Side-chain swaps in a minibinder against a bacterial ribosome recycling factor domain

The target was a bacterial ribosome recycling factor domain-containing protein.

Target sequence: MESTIESLKRDLSTIHAGRVSPSMLDNVKVDYYGNPSPINQVANISTPEPQLLAISPWEKKMIKEIERSLQAANLGFSISNDGNIIRAVTPPFTEKRDVKIM

Starting binder sequence: SKEMRFRGAARVPIRALRKAIATGDDDVDEKYEHLLDVLENARDMLKALPDDDPERANALVDRAYRRSKRELERLYREWRAAQ

Predicted starting complex, target first:
């Protein structure tokens, strides 16, 4: 799985510098009734802002398990949970660097 | 598309019910009811998303929902008959 981490770093620096994508969560698995399931199959993932992933579970009861899985994946996001939606924010989110990559 | 996203989401509850049946879980009835709710929630959330052609996109989600619901019902009915 180390090559997956390097691939994610490349995506952040070359393709989506400073901008998040739902695909960054492709490898996150959530325990769903004892079955490891891709997070995008148990929740809607959106990007309301360039540095923010919003995760809205299909089933509200799953929000704690989804949050736990995101934190365990340790992808470097700042995770917050308001009881309805999980917000994942990228820590290195300076807009000035994005301009130089263009 | 909304439809393809719904079909992906619907695989999870169907797989979960199959597994509960195969392993002889004692809560199959309760799981079935909850998994129906999951299909409904996925349908409703996807239909609420903006789309360039919402009437068409939502009709396709509804069609996929009906198909997935029938499959879940079929699995449950078959299990029930074997009890």

Every structure and outcome described here was predicted by computer, and none was measured.

With a swap of L to I at position 46, the binder was predicted to grip the target worse. L46, in the binder's second helix, had rested against the target's W58, and the variant could not be placed reliably on the target. Isoleucine is as greasy as leucine but branches closer to the backbone, so shape may have mattered. The starting design remained the incumbent, the best design so far.

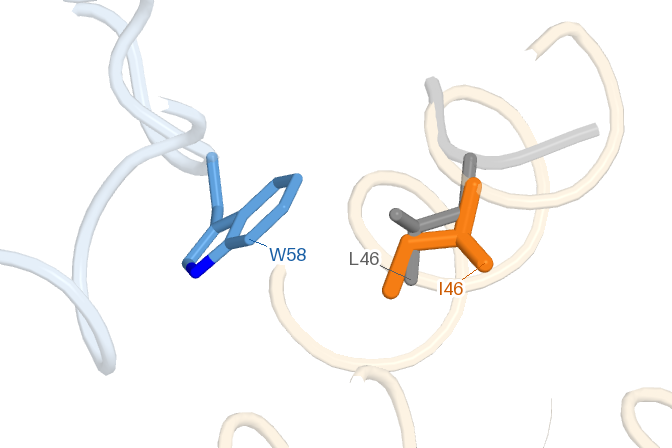
The swap of L to I at position 46 beside target W58, with the old side chain gray, the new one orange and the target blue. Dashes in these pictures mark polar contacts in a single prediction; the description keeps to bonds found in a majority of the models.

With K to R at position 19, L to F at position 35 and L to Q at position 46, the modelled association deteriorated. K19, in the first helix, had hydrogen-bonded to target N35 and the backbone of G34, while binder L35 had lain against target Y32 and Y33. The variant had no dependable pose and was dropped. Polar glutamine may have been a poor partner for target W58, but any of the swaps could have been responsible.

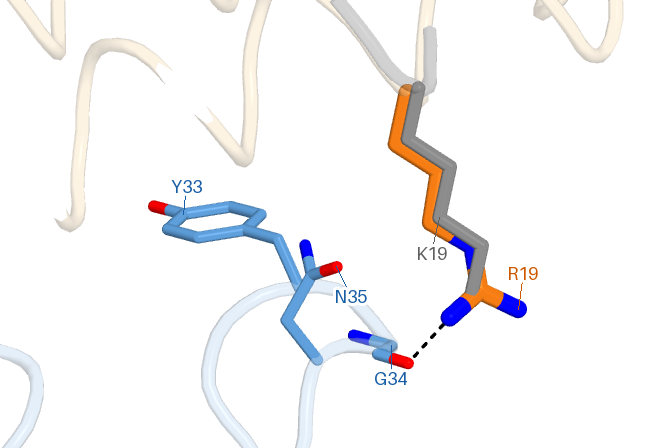
K to R at position 19, with target Y33, G34 and N35.

Swapping H to N at position 34 and V to A at position 38 reduced predicted binding. In the second helix, H34 had grazed target Y33 and K61, and V38 had packed against target E59. Both side chains became smaller, but the variant's placement was too uncertain to show what this did. The incumbent stayed.

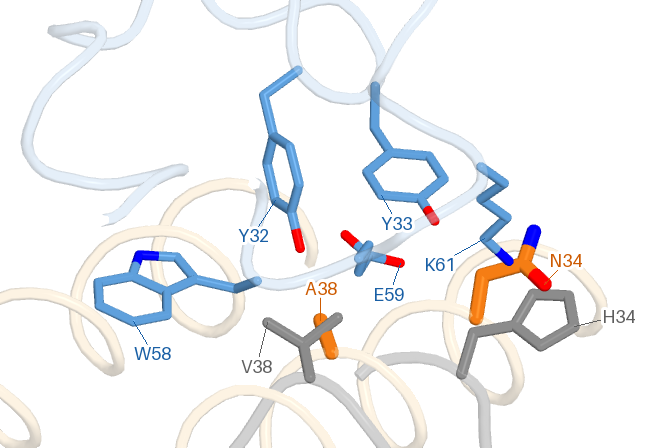
H to N at position 34 and V to A at position 38, with target Y32, Y33, W58, E59 and K61.

With M to F at position 45, the binder was expected to grip far worse. M45, in the second helix, had lain across target S56, P57 and W58. Methionine can bend along an uneven surface, and a rigid ring perhaps could not follow it. No clear binding position emerged, and the swap was discarded.

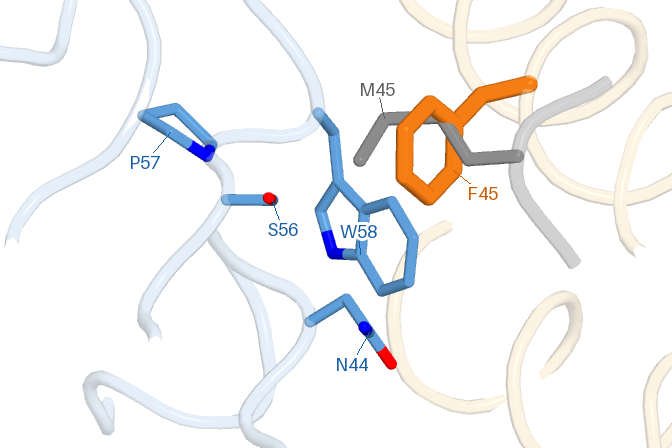
M to F at position 45, with target N44, S56, P57 and W58.

With A to Q at position 9, the computed association deteriorated sharply. A9, in the first helix, had sat against target W58. A longer, polar side chain may have found no room there, although the variant docked too uncertainly to confirm a clash. Alanine was kept.

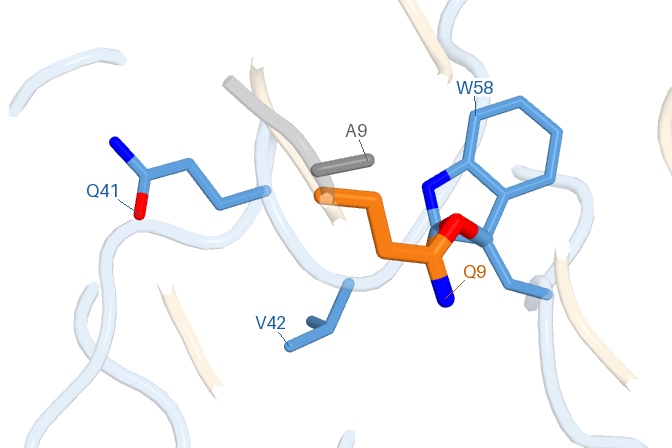
A to Q at position 9, with target Q41, V42 and W58.

Swapping K to Q at position 31, V to A at position 38 and A to M at position 42 boosted predicted binding. All three second-helix positions kept their target partners: Y33, E59 and W58, respectively. Binder M45 lost contact with target S56. Methionine plausibly covered more of the tryptophan ring than alanine had, but no swap could be credited alone. This variant became the incumbent.

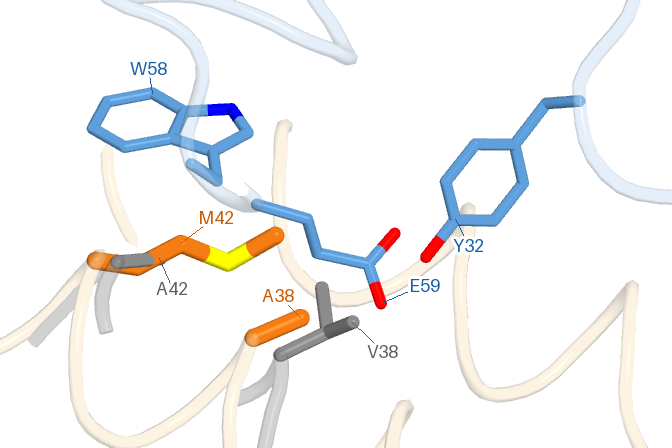
V to A at position 38 and A to M at position 42, with target Y32, W58 and E59.

With H to N at position 34 alone, the modelled grip was worse. In the incumbent, H34 had both packed against target K61 and hydrogen-bonded to it. The shorter asparagine kept only the packing, while binder M45 regained target S56. The lost bond may have been the cost in this setting, and histidine stayed.

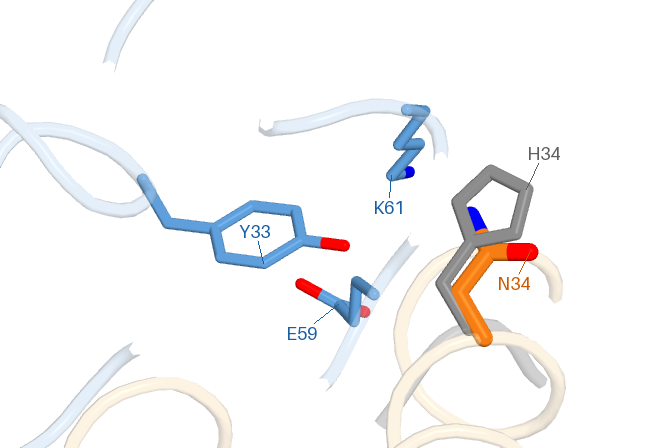
H to N at position 34, with target Y33, E59 and K61.

With K to Q at position 19, Q to E at position 31 and A to F at position 38, the predicted association deteriorated greatly, and the variant was dropped. The swaps removed the lysine that bonded to target G34 and N35, put a negative charge beside target Y33, and brought a large ring to target E59. Crowding was one possibility, but without a trustworthy pose the cause stayed open.

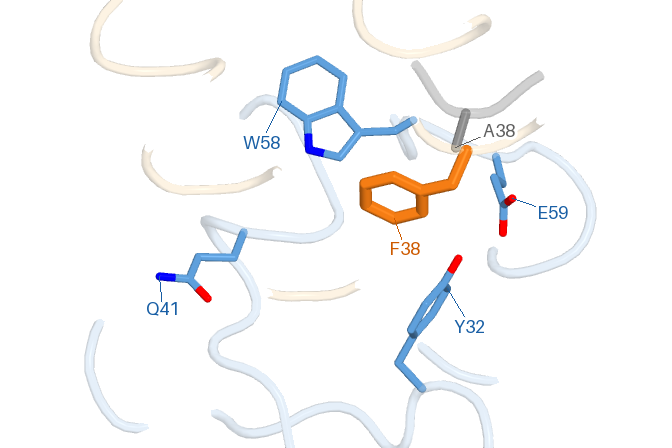
A to F at position 38, with target Y32, Q41, W58 and E59.

Swapping P to I at position 13 strengthened computed binding. P13, in the first helix, had only brushed target Y32, whereas isoleucine packed against it. Nearby, binder A9 moved its contact from target W58 to Q41. Isoleucine offers an aromatic ring more nonpolar surface, and it restores the backbone hydrogen bond that proline denies a helix, so both effects may have helped. This variant became the incumbent.

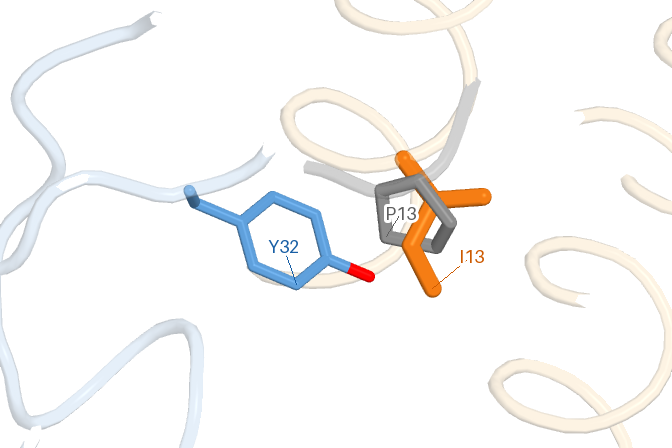
P to I at position 13, with target Y32.

With A to D at position 16 and A to E at position 38, the binder was predicted to grip far worse. A16, in the first helix, had nestled against target Y32 and Y33, and A38 against target E59. The variant found no settled pose. Burying an acid against the tyrosines would probably be costly, and a glutamate could repel E59, so neither swap was singled out or kept.

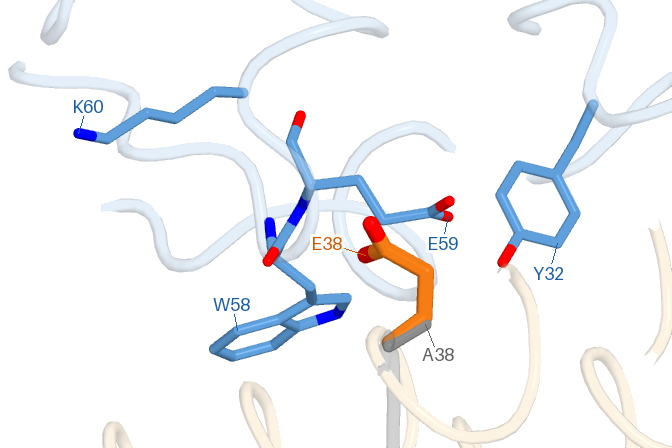
A to E at position 38, laid onto the earlier design's pose, with target Y32, W58, E59 and K60.

With H to L at position 34 and L to W at position 46, the modelled association deteriorated severely. Leucine could not make the hydrogen bond that histidine had made to target K61, and tryptophan may have been too bulky against target W58. An unreliable pose left both ideas unconfirmed, and the incumbent stood.

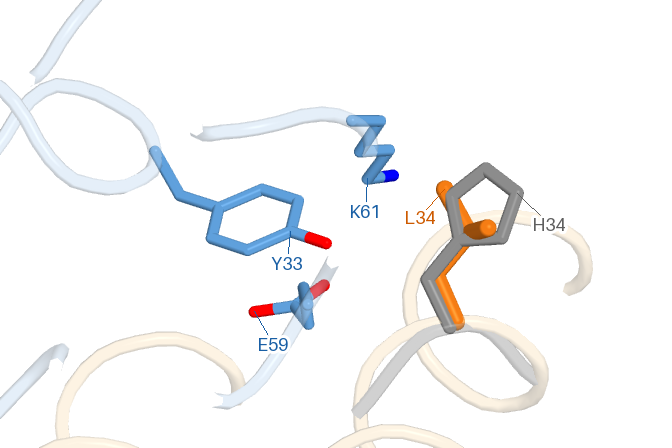
H to L at position 34, laid onto the earlier design's pose, with target Y33, E59 and K61.

Swapping H to N at position 34 and L to V at position 35 raised predicted binding. N34 again touched target K61 without bonding to it. V35 gave up the leucine's packing on target Y32 and Y33 and only skimmed E59, while binder K19 lost its bond to the target's G34 backbone. These losses did not explain the gain. Asparagine had been unfavorable earlier, so its effect apparently depended on its surroundings, which now included I13 and V35. The pair entered the incumbent.

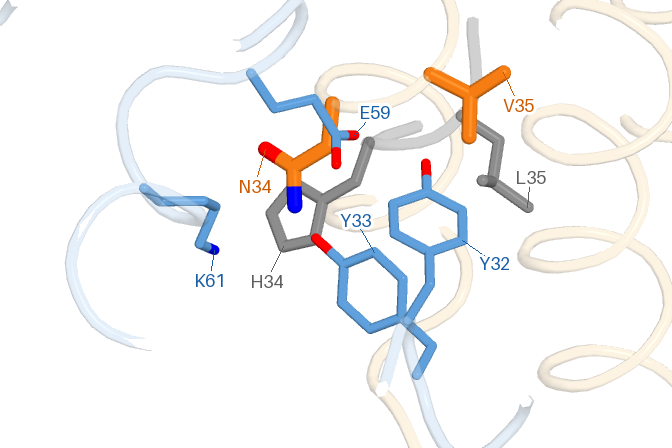
H to N at position 34 and L to V at position 35, with target Y32, Y33, E59 and K61.

With D to P at position 26, the computed grip was better. This position lay in the loop between the first two helices, and neither residue touched the target consistently, so contacts offered no explanation. Proline restricts the backbone and may have steadied the arrangement of the helices. It was carried forward.

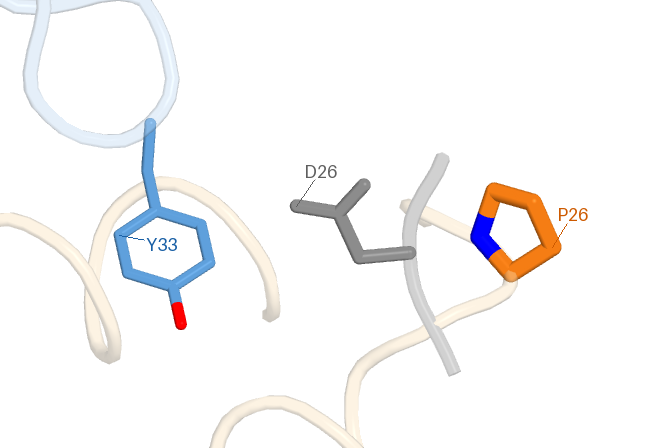
D to P at position 26, with target Y33.

With V to S at position 35, the predicted association seemed to hold. Valine had made glancing contact with target Y32 and E59, and serine with Y32 alone, while binder N34 gained a hydrogen bond to target Y33. A position so lightly engaged could apparently take either a polar or a nonpolar small residue. With no clear gain, the incumbent kept valine.

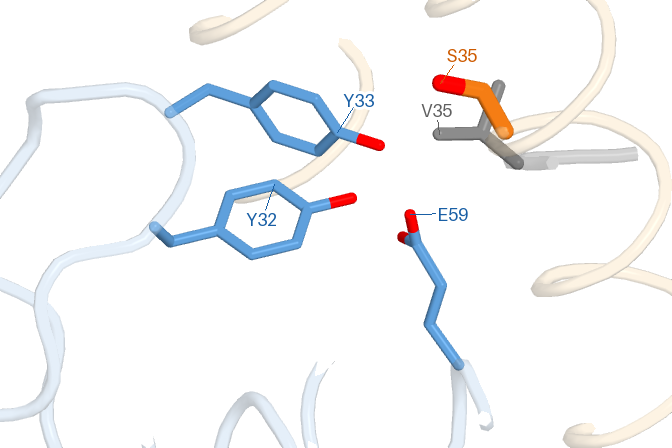
V to S at position 35, with target Y32, Y33 and E59.

Swapping A to V at position 38 and M to D at position 42 greatly reduced modelled binding. Both old residues had packed against target W58, and A38 against E59 as well. Aspartate would replace a greasy contact with a charge, and valine would add bulk nearby. The variant could not be positioned with any certainty, and neither swap was kept.

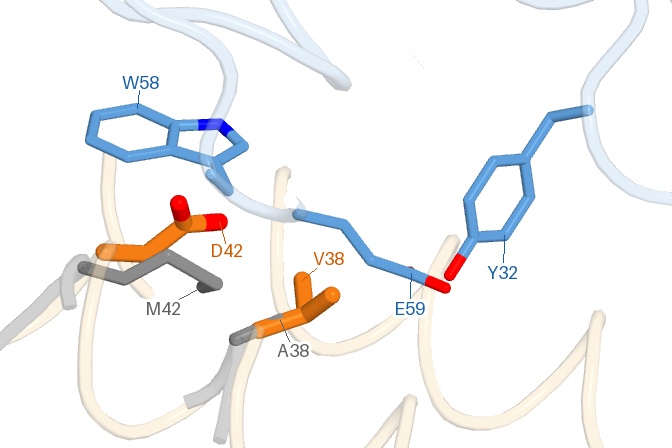
A to V at position 38 and M to D at position 42, laid onto the earlier design's pose, with target Y32, W58 and E59.

With N to F at position 34, the binder was expected to grip far worse. N34 had by then been resting against target E59, and the variant lacked a credible pose. A large ring unable to form ordinary hydrogen bonds probably suited the charged surroundings of target E59 and K61 poorly. Asparagine remained.

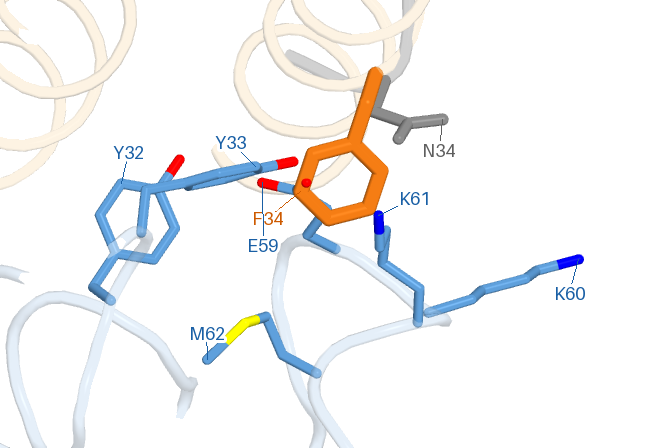
N to F at position 34, laid onto the earlier design's pose, with target Y32, Y33, E59, K60, K61 and M62.

With Q to K at position 31 and A to V at position 38, the computed association deteriorated steeply. Q31 had packed against target Y33, and A38 against W58 and E59; the variant's contacts could not be established. Both swaps restored starting residues, which suggested that at least one no longer suited the altered interface. The incumbent was unchanged.

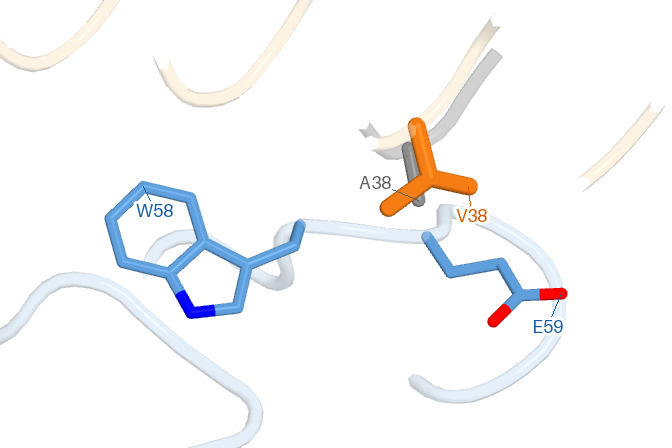
A to V at position 38, with target W58 and E59.

Swapping I to M at position 13 and Q to I at position 31 boosted predicted binding. The longer methionine kept target Y32 and also reached W58, while I31 offered a nonpolar side chain to target Y33. Binder N34 gained hydrogen bonds to target Y33 and K61, and binder A38 lost contact with W58. Better coverage of the aromatic rings was a plausible reason, though the shares of the two swaps were unknown. Both were kept.

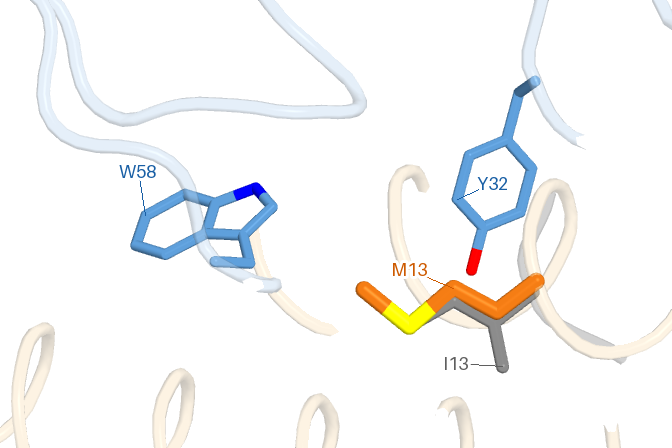
I to M at position 13, with target Y32 and W58.

This last variant was the best overall, with a confidently modelled interface and far better predicted binding than the start. It differed from the start in carrying M13, P26, I31, N34, V35, A38 and M42.

Final binder sequence: SKEMRFRGAARVMIRALRKAIATGDPDVDEIYENVLDALENMRDMLKALPDDDPERANALVDRAYRRSKRELERLYREWRAAQ

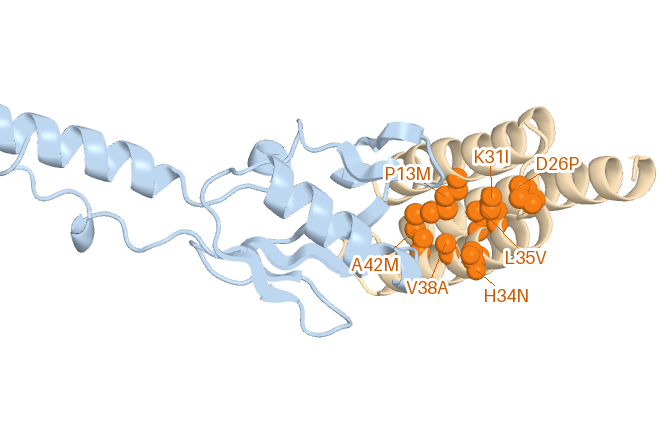
The final complex, with the target pale blue, the binder pale orange and the side chains that differ from the start as orange spheres.

The predictions favored nonpolar side chains against the target's aromatic residues. Binder M13, M42, M45 and L46 met target W58, while binder V12, M13, A16 and I31 covered target Y32 and Y33. Polar binder residues completed the interface: R5 bonded to target N44, K19 to N35, N41 to the W58 backbone, and N34 to Y33 and K61. Of these, R5 and N41 were never varied.

The predictions also favored alanine at binder position 9, a small residue at 35, proline at 26, and histidine or asparagine at 34, depending on the neighbors. They argued against phenylalanine at 34 or 45, glutamine at 9 and isoleucine at 46. Less certainly, because those swaps came in groups, they favored keeping alanine at 16 and 38 and avoiding acidic side chains against the target's aromatic rings or beside its E59.